User: The target is a CopY family transcriptional repressor from Caulobacteraceae: MIDSLPRREREVFETLCRLETGATADVRAALADPLSDSAVRTLLVRLESKGLVERSPGAHGVVYRPAQATPRPSRSGPCAG

The starting nanobody, numbered sequentially, is: QVKLEESGGGLVQAGGSLRLSCAASGSTSSILLMGWFRQAPGKEREFVADILLNNGKTYYADSVKGRFTIYRDNYKNTVYLQMNSLKPEDTAVYYCNAIDEDYPGDYWGQGTQVTVSS

Modelled complex:
Amino acid sequence: MIDSLPRREREVFETLCRLETGATADVRAALADPLSDSAVRTLLVRLESKGLVERSPGAHGVVYRPAQATPRPSRSGPCAG
Amino acid sequence: QVKLEESGGGLVQAGGSLRLSCAASGSTSSILLMGWFRQAPGKEREFVADILLNNGKTYYADSVKGRFTIYRDNYKNTVYLQMNSLKPEDTAVYYCNAIDEDYPGDYWGQGTQVTVSS
């Protein structure tokens, strides 16, 4: 699943896994290799379309988190490992 | 490649309504999301609303929530932004945005001007 992600999508996903939750700005700030807000949003949307992240309303707008479901029950979510 | 064409902008009195349209053409079957941003003079482009095409889920900026509605017409590959209770601070160029599953960036339209007078 993660092995098939484009590199920048994987970087964003792994960053979100470390943060546990974050707005686009939080993810952008935590990336080692900088991207624009628009680029981070694009990558998060692609991850959401792939079922790896989800959006929810937050106190200061939309926040993202890794998806909770896992296809194999050995660990919770795709961040496990 | 995807092309986005906005329409429906114009001059409207405060409290009025306007509906923007964004028609997508080209390789539209791989579009994941369509949405709207806006840019007022001297300000950065800001998010307005978007819709995920696979499940229809919508998100809105706090400044427009309850006044603006985004929705899609599947038959035309067209997304609409219904703007009600317009305020002078809604004055901006409104840009359609699309995110494709494979394209390394995103797509933008040319923009349509919305001007709200008091």

Every structure and binding verdict here comes from computation rather than experiment.

Is there any binding benefit from L52T, in the nanobody's CDR2?

Expert: No predicted benefit, and no harm. L52 rests against the target's E48, whereas the shorter threonine only grazes the target's R55. The binder's Y59 picks up a contact with the target's S56, which may offset the loss. The starting design remains the current lead.

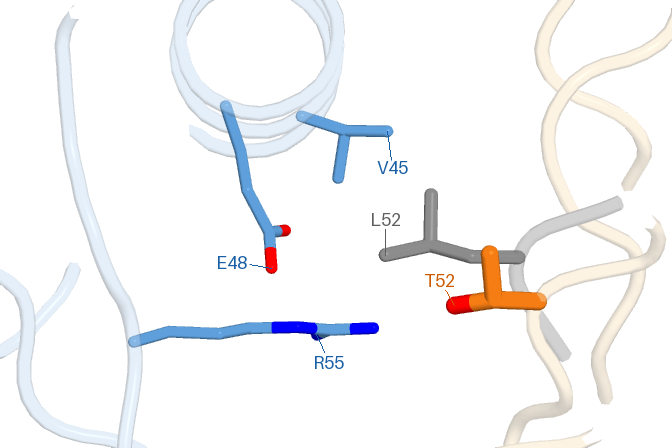
L52T near the target's V45, E48 and R55, with the old side chain gray, the new one orange and target residues blue. These views use one predicted model apiece and draw its polar contacts as dashes; the text counts only contacts that most of the models share.

User: Does L52Q lose or gain affinity relative to the current lead?

Expert: Neither, by prediction. Glutamine's amide hydrogen-bonds to the target's E48 in place of leucine's packing, apparently an even trade. L52 stays.

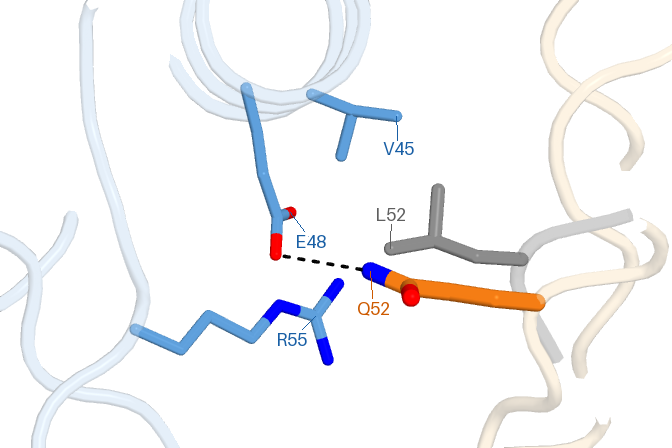
L52Q with the target's V45, E48 and R55.

User: Might L52F be expected to bind more poorly?

Expert: No, it is predicted to bind better. Where leucine reaches only E48, phenylalanine lies against the target's V45, E48 and S49, and the binder's K57 gains a salt bridge to E48. The broad ring probably helps by covering more of this helix. This variant becomes the current lead.

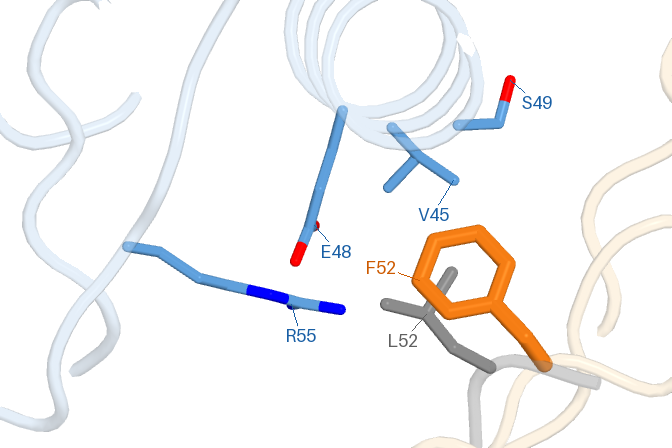
L52F with the target's V45, E48, S49 and R55.

User: Would adding Y59R in CDR2 and I99V in CDR3 improve our hit?

Expert: No, a large setback is predicted. In the current lead, Y59 hydrogen-bonds to the backbone of the target's R55 and S56 and packs against both and P57, while I99 sits on the target's T42 and V45. The variant has no reliable placement. Arginine may be repelled by R55, and valine offers less nonpolar surface, but their effects can't be separated. Both are dropped.

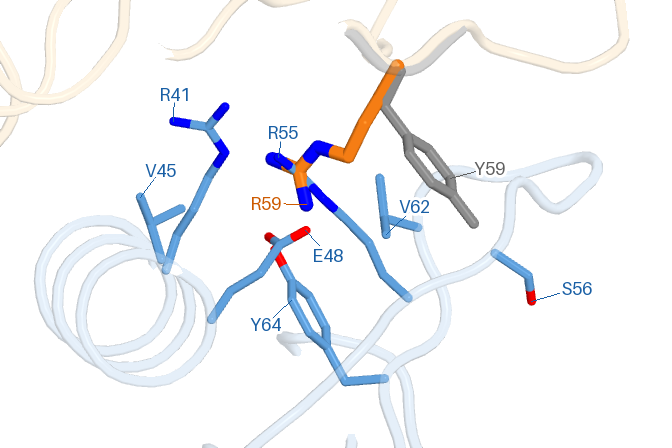
Y59R, laid onto the earlier design's pose, with the target's R41, V45, E48, R55, S56, V62 and Y64.

User: Would D50I, in CDR2, be preferred over the current lead?

Expert: No, the current lead is expected to bind far better. D50 forms salt bridges with the target's R41 and R55, and with isoleucine no convincing complex emerges. A hydrocarbon side chain presumably leaves those positive charges without their partner.

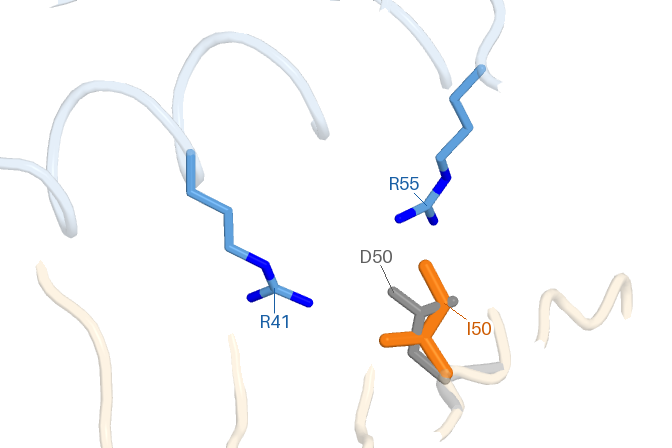
D50I, laid onto the earlier design's pose, with the target's R41 and R55.

User: How would L32W with L33Q, both in CDR1, change engagement with the target?

Expert: They weaken predicted engagement. L32 packs against the target's R46 and S49, and L33 against V45. The variant adopts a different pose, where W32 finds no lasting contact and Q33 touches the target's P6 and R46 and hydrogen-bonds to E9. The leucines seem to suit the original site, though neither change can be blamed alone. The pair is discarded.

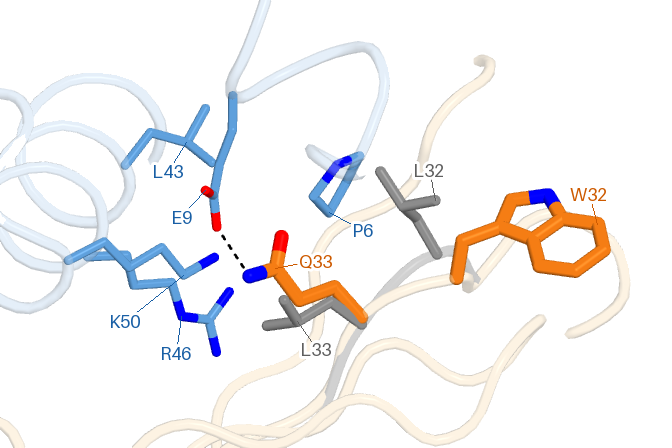
L33Q and L32W, with the old binder laid onto the new pose, near the target's P6, E9, L43, R46 and K50.

User: Any binding benefit from I99E?

Expert: None. It is a major predicted liability. Isoleucine covers the target's T42 and V45, while the glutamate variant cannot be placed with confidence. Burying a charge against that largely nonpolar patch is likely costly, even with R41 nearby. I99 stays.

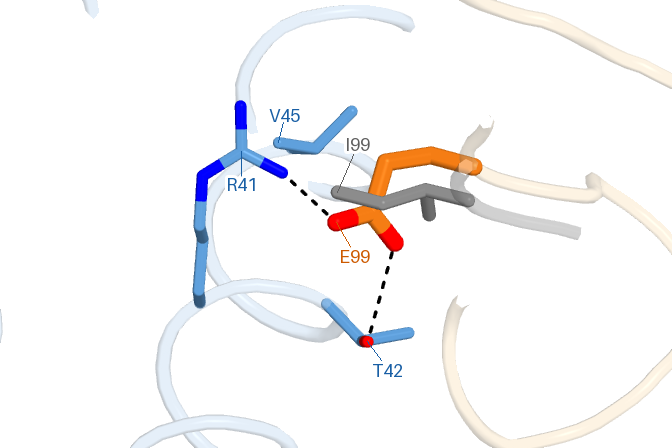
I99E with the target's R41, T42 and V45.

User: Does P104Q, in CDR3, lose or gain affinity?

Expert: Neither loss nor gain is predicted. Proline and glutamine both merely brush the target's T42 and R46. The salt bridge from the binder's K57 to E48 disappears without evident cost, suggesting that it matters little. The current lead is unchanged.

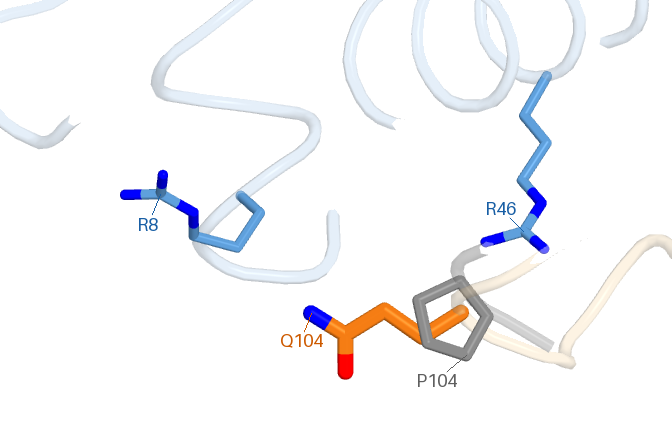
P104Q with the target's R8 and R46.

User: Might I99Y be expected to bind more poorly?

Expert: Yes, much poorer binding is expected. Isoleucine's fit on the target's T42 and V45 gives way to no dependable pose. Tyrosine's ring is probably too bulky for this spot, so I99 remains.

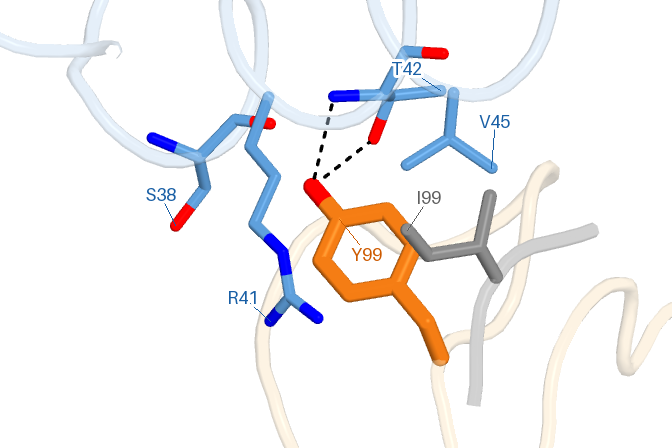
I99Y with the target's S38, R41, T42 and V45.

User: Would swapping in D102E, in CDR3, improve our hit?

Expert: No, it is predicted to be a lateral move. Either acid only skims the target's R46, so the extra length gains no real contact. The change is not kept.

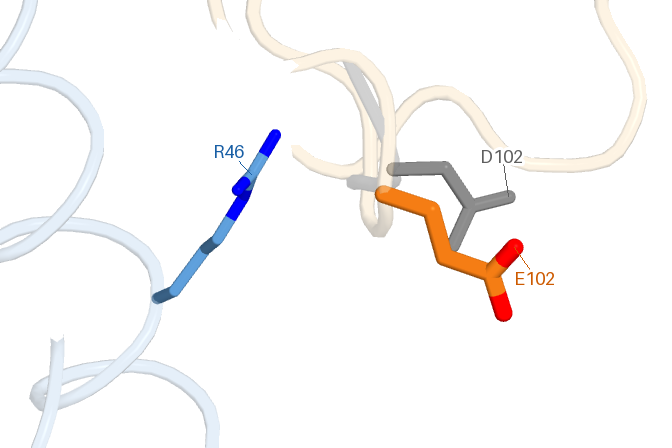
D102E with the target's R46.

User: Would D106E, also in CDR3, be preferred over the current lead?

Expert: Yes, it binds better in the predictions. D106 hydrogen-bonds to the target's S38. Glutamate keeps that bond, packs against S38 and adds a salt bridge to the target's R41, plausibly because one more methylene brings its charge within reach. The gain comes despite losing the binder's K57 bridge to E48. The current lead now carries L52F and D106E.

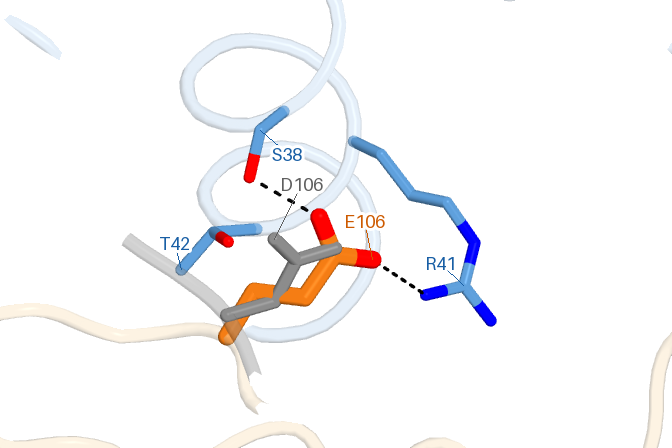
D106E with the target's S38, R41 and T42.

User: How would L32N together with Y59N change engagement?

Expert: They sharply weaken predicted engagement. L32 leans on the target's R46 and Y59 on its R55, and with two asparagines no credible pose is found. Small polar groups may be unable to cover the arginines' long side chains, but either change could be responsible. Neither is kept.

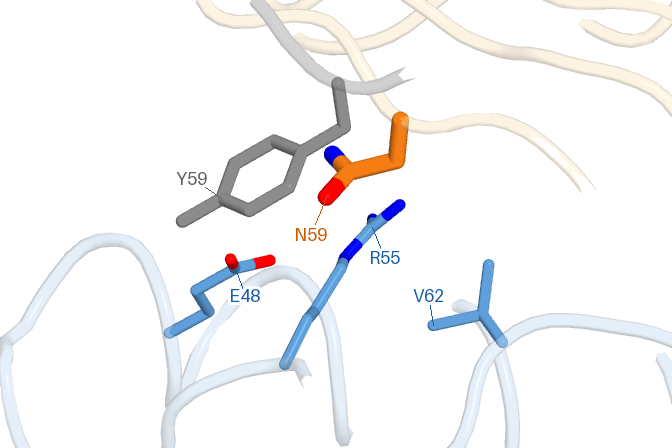
Y59N with the target's E48, R55 and V62.

User: Any binding benefit from D50S combined with I99V?

Expert: None. The pair is a severe predicted liability. The current lead has D50 bridging the target's R41 and R55, and I99 packed on R41, T42 and V45, whereas the variant has no trustworthy placement. Losing the charge could be enough, as D50I suggests, which leaves valine's own effect unknown. Both are rejected.

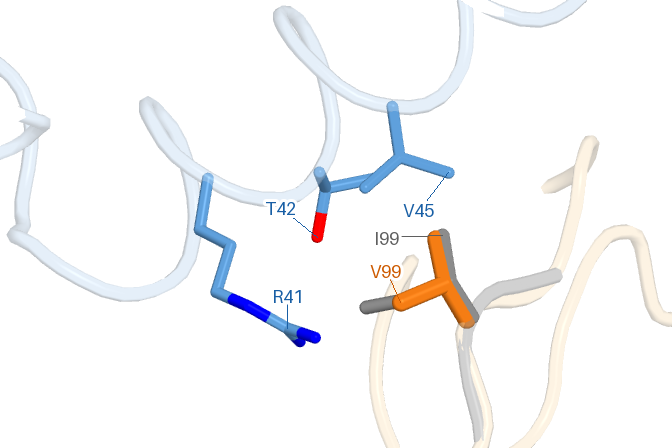
I99V, laid onto the earlier design's pose, with the target's R41, T42 and V45.

User: Does I99L lose or gain affinity?

Expert: It loses predicted affinity. Leucine still meets the target's R41 and V45 but lets go of T42. The binder's D100 also loses its backbone hydrogen bond to R46, and a new contact between the binder's Y103 and the target's A39 doesn't make up the difference. Since the two side chains are isomers, shape appears to matter as well as hydrophobicity. I99 stays.

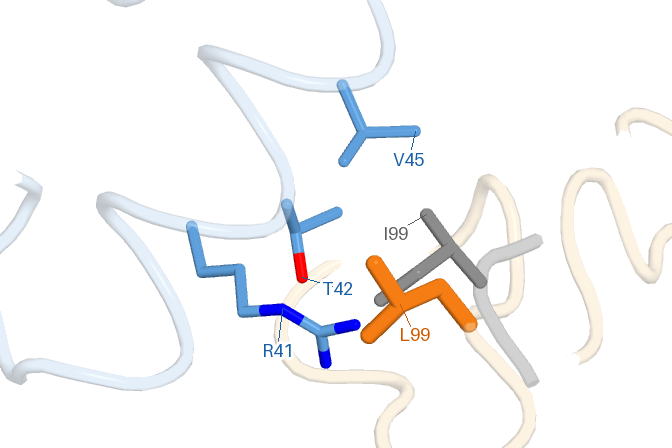
I99L with the target's R41, T42 and V45.

User: Might D50Y be expected to bind more poorly?

Expert: Yes, far poorer binding is expected. Tyrosine cannot reproduce aspartate's salt bridges to the target's R41 and R55, and the modelled complex becomes unreliable. Like isoleucine and serine it is neutral, which points to the missing charge, though its bulk may also hurt. D50 is retained.

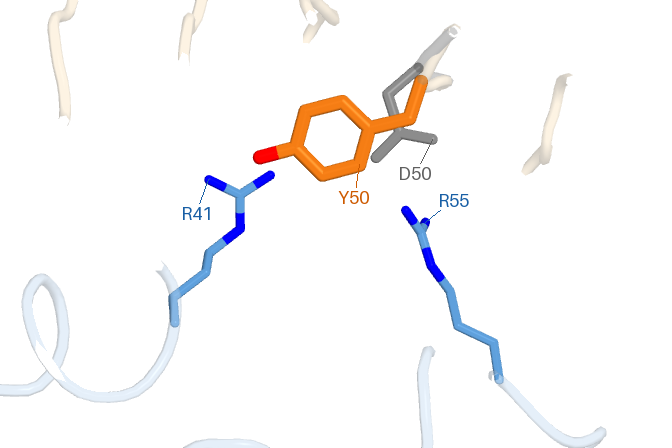
D50Y, laid onto the earlier design's pose, with the target's R41 and R55.

User: Would swapping in Y59T improve our hit?

Expert: No, it is a predicted setback. Threonine packs on the target's R55 just as tyrosine does, and the binder's K57 even regains its bridge to E48, so the contacts don't explain the drop. Perhaps the ring covers more surface. Y59 stays.

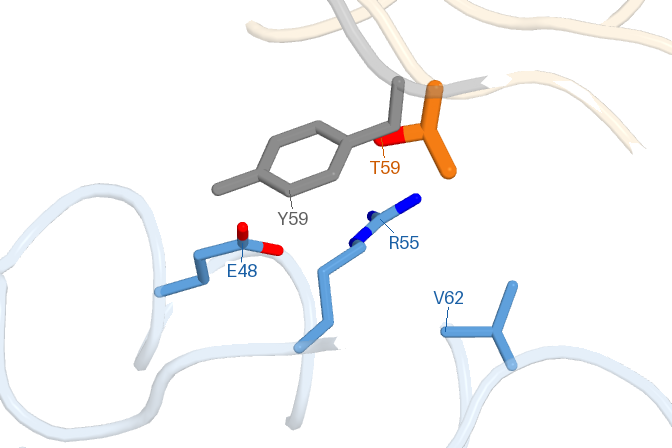
Y59T with the target's E48, R55 and V62.

User: Would D102Q with P104L be preferred over the current lead?

Expert: Yes, better binding is predicted. Position 102 still only brushes the target's R46. P104 has no consistent contact in the current lead, but leucine settles against the target's A39, T42 and L43, and the binder's G105 gains a backbone hydrogen bond to T42. Covering that nonpolar patch is the likelier explanation, though the changes arrive together. Both join the current lead.

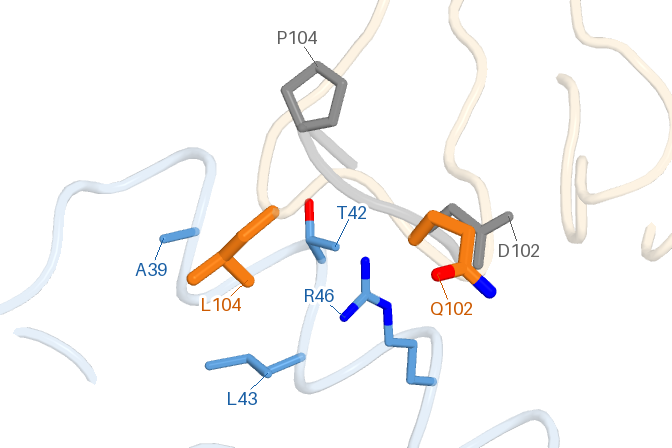
P104L and D102Q with the target's A39, T42, L43 and R46.

User: How would F52L with N55S, both in the binder's CDR2, change engagement?

Expert: They weaken it in the predictions. Leucine gives up the target's V45 and S49, keeping only E48, while neither residue at binder position 55 holds a steady contact. The binder's Y59 and D62 also lose touch with the target's V62 and P57, respectively, although D50 picks up a bridge to R41. Given round three, losing the ring is the probable cause. Neither change is kept.

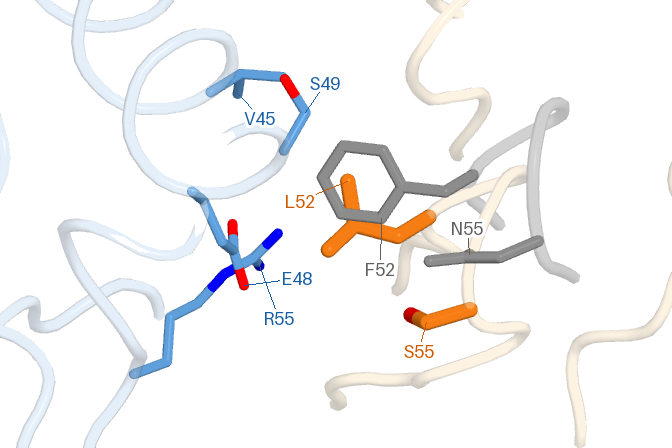
F52L and N55S with the target's V45, E48, S49 and R55.

User: Any binding benefit from Q102E?

Expert: No benefit and no harm are predicted. Glutamate, like glutamine, hardly meets the target's R46. This indifference to charge supports L104 as the source of the earlier gain. Q102 stays.

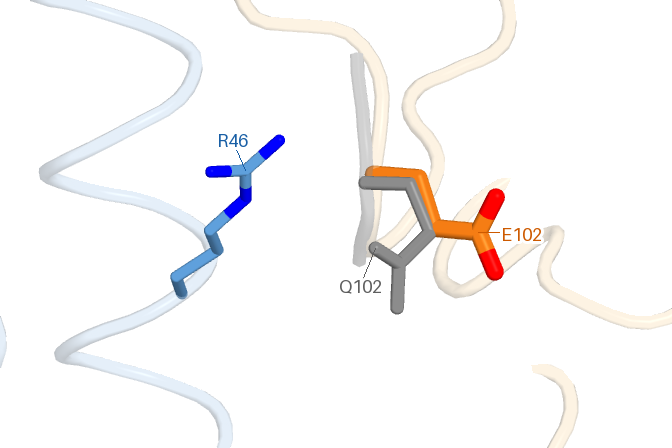
Q102E with the target's R46.

User: Which design comes out best overall?

Expert: The current lead, with L52F, D102Q, P104L and D106E. It is predicted to bind far better than the start, with moderate confidence in the modelled interface. Its sequence is: QVKLEESGGGLVQAGGSLRLSCAASGSTSSILLMGWFRQAPGKEREFVADIFLNNGKTYYADSVKGRFTIYRDNYKNTVYLQMNSLKPEDTAVYYCNAIDEQYLGEYWGQGTQVTVSS

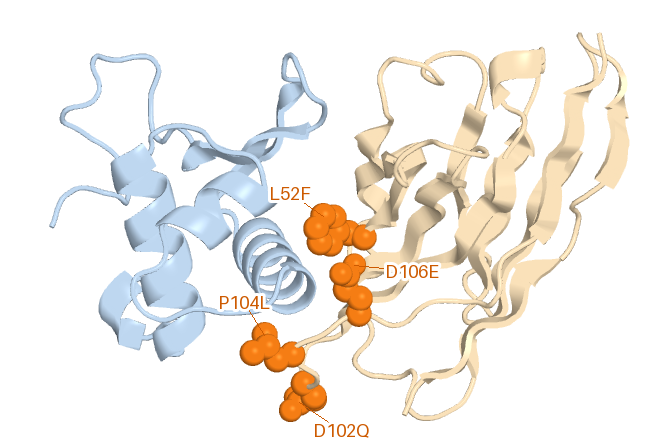
The whole final complex, with the target pale blue, the binder pale orange and side chains that differ from the start as orange spheres.

User: What does this target want from a binder?

Expert: The predictions favor acids that reach its arginines, alongside well-fitted nonpolar side chains on its helix. In the final design, the binder's D50 pairs with the target's R55, and E106 with R41 while hydrogen-bonding to S38. For packing, they favor the binder's I99 on R41, T42 and V45, F52 across V45, E48 and S49, Y59 against the strand residues R55, S56 and V62, and probably L104 on A39, T42 and L43. The CDR3 backbone adds hydrogen bonds to the target's R46 and T42. The binder's L32 and L33 look worth keeping, though they are only changed in pairs, while position 102 accepts aspartate, glutamate or glutamine.

The predictions argue against removing the charge at binder position 50, putting a charged, aromatic or differently branched residue at 99, and trading the rings at 52 and 59 for smaller side chains.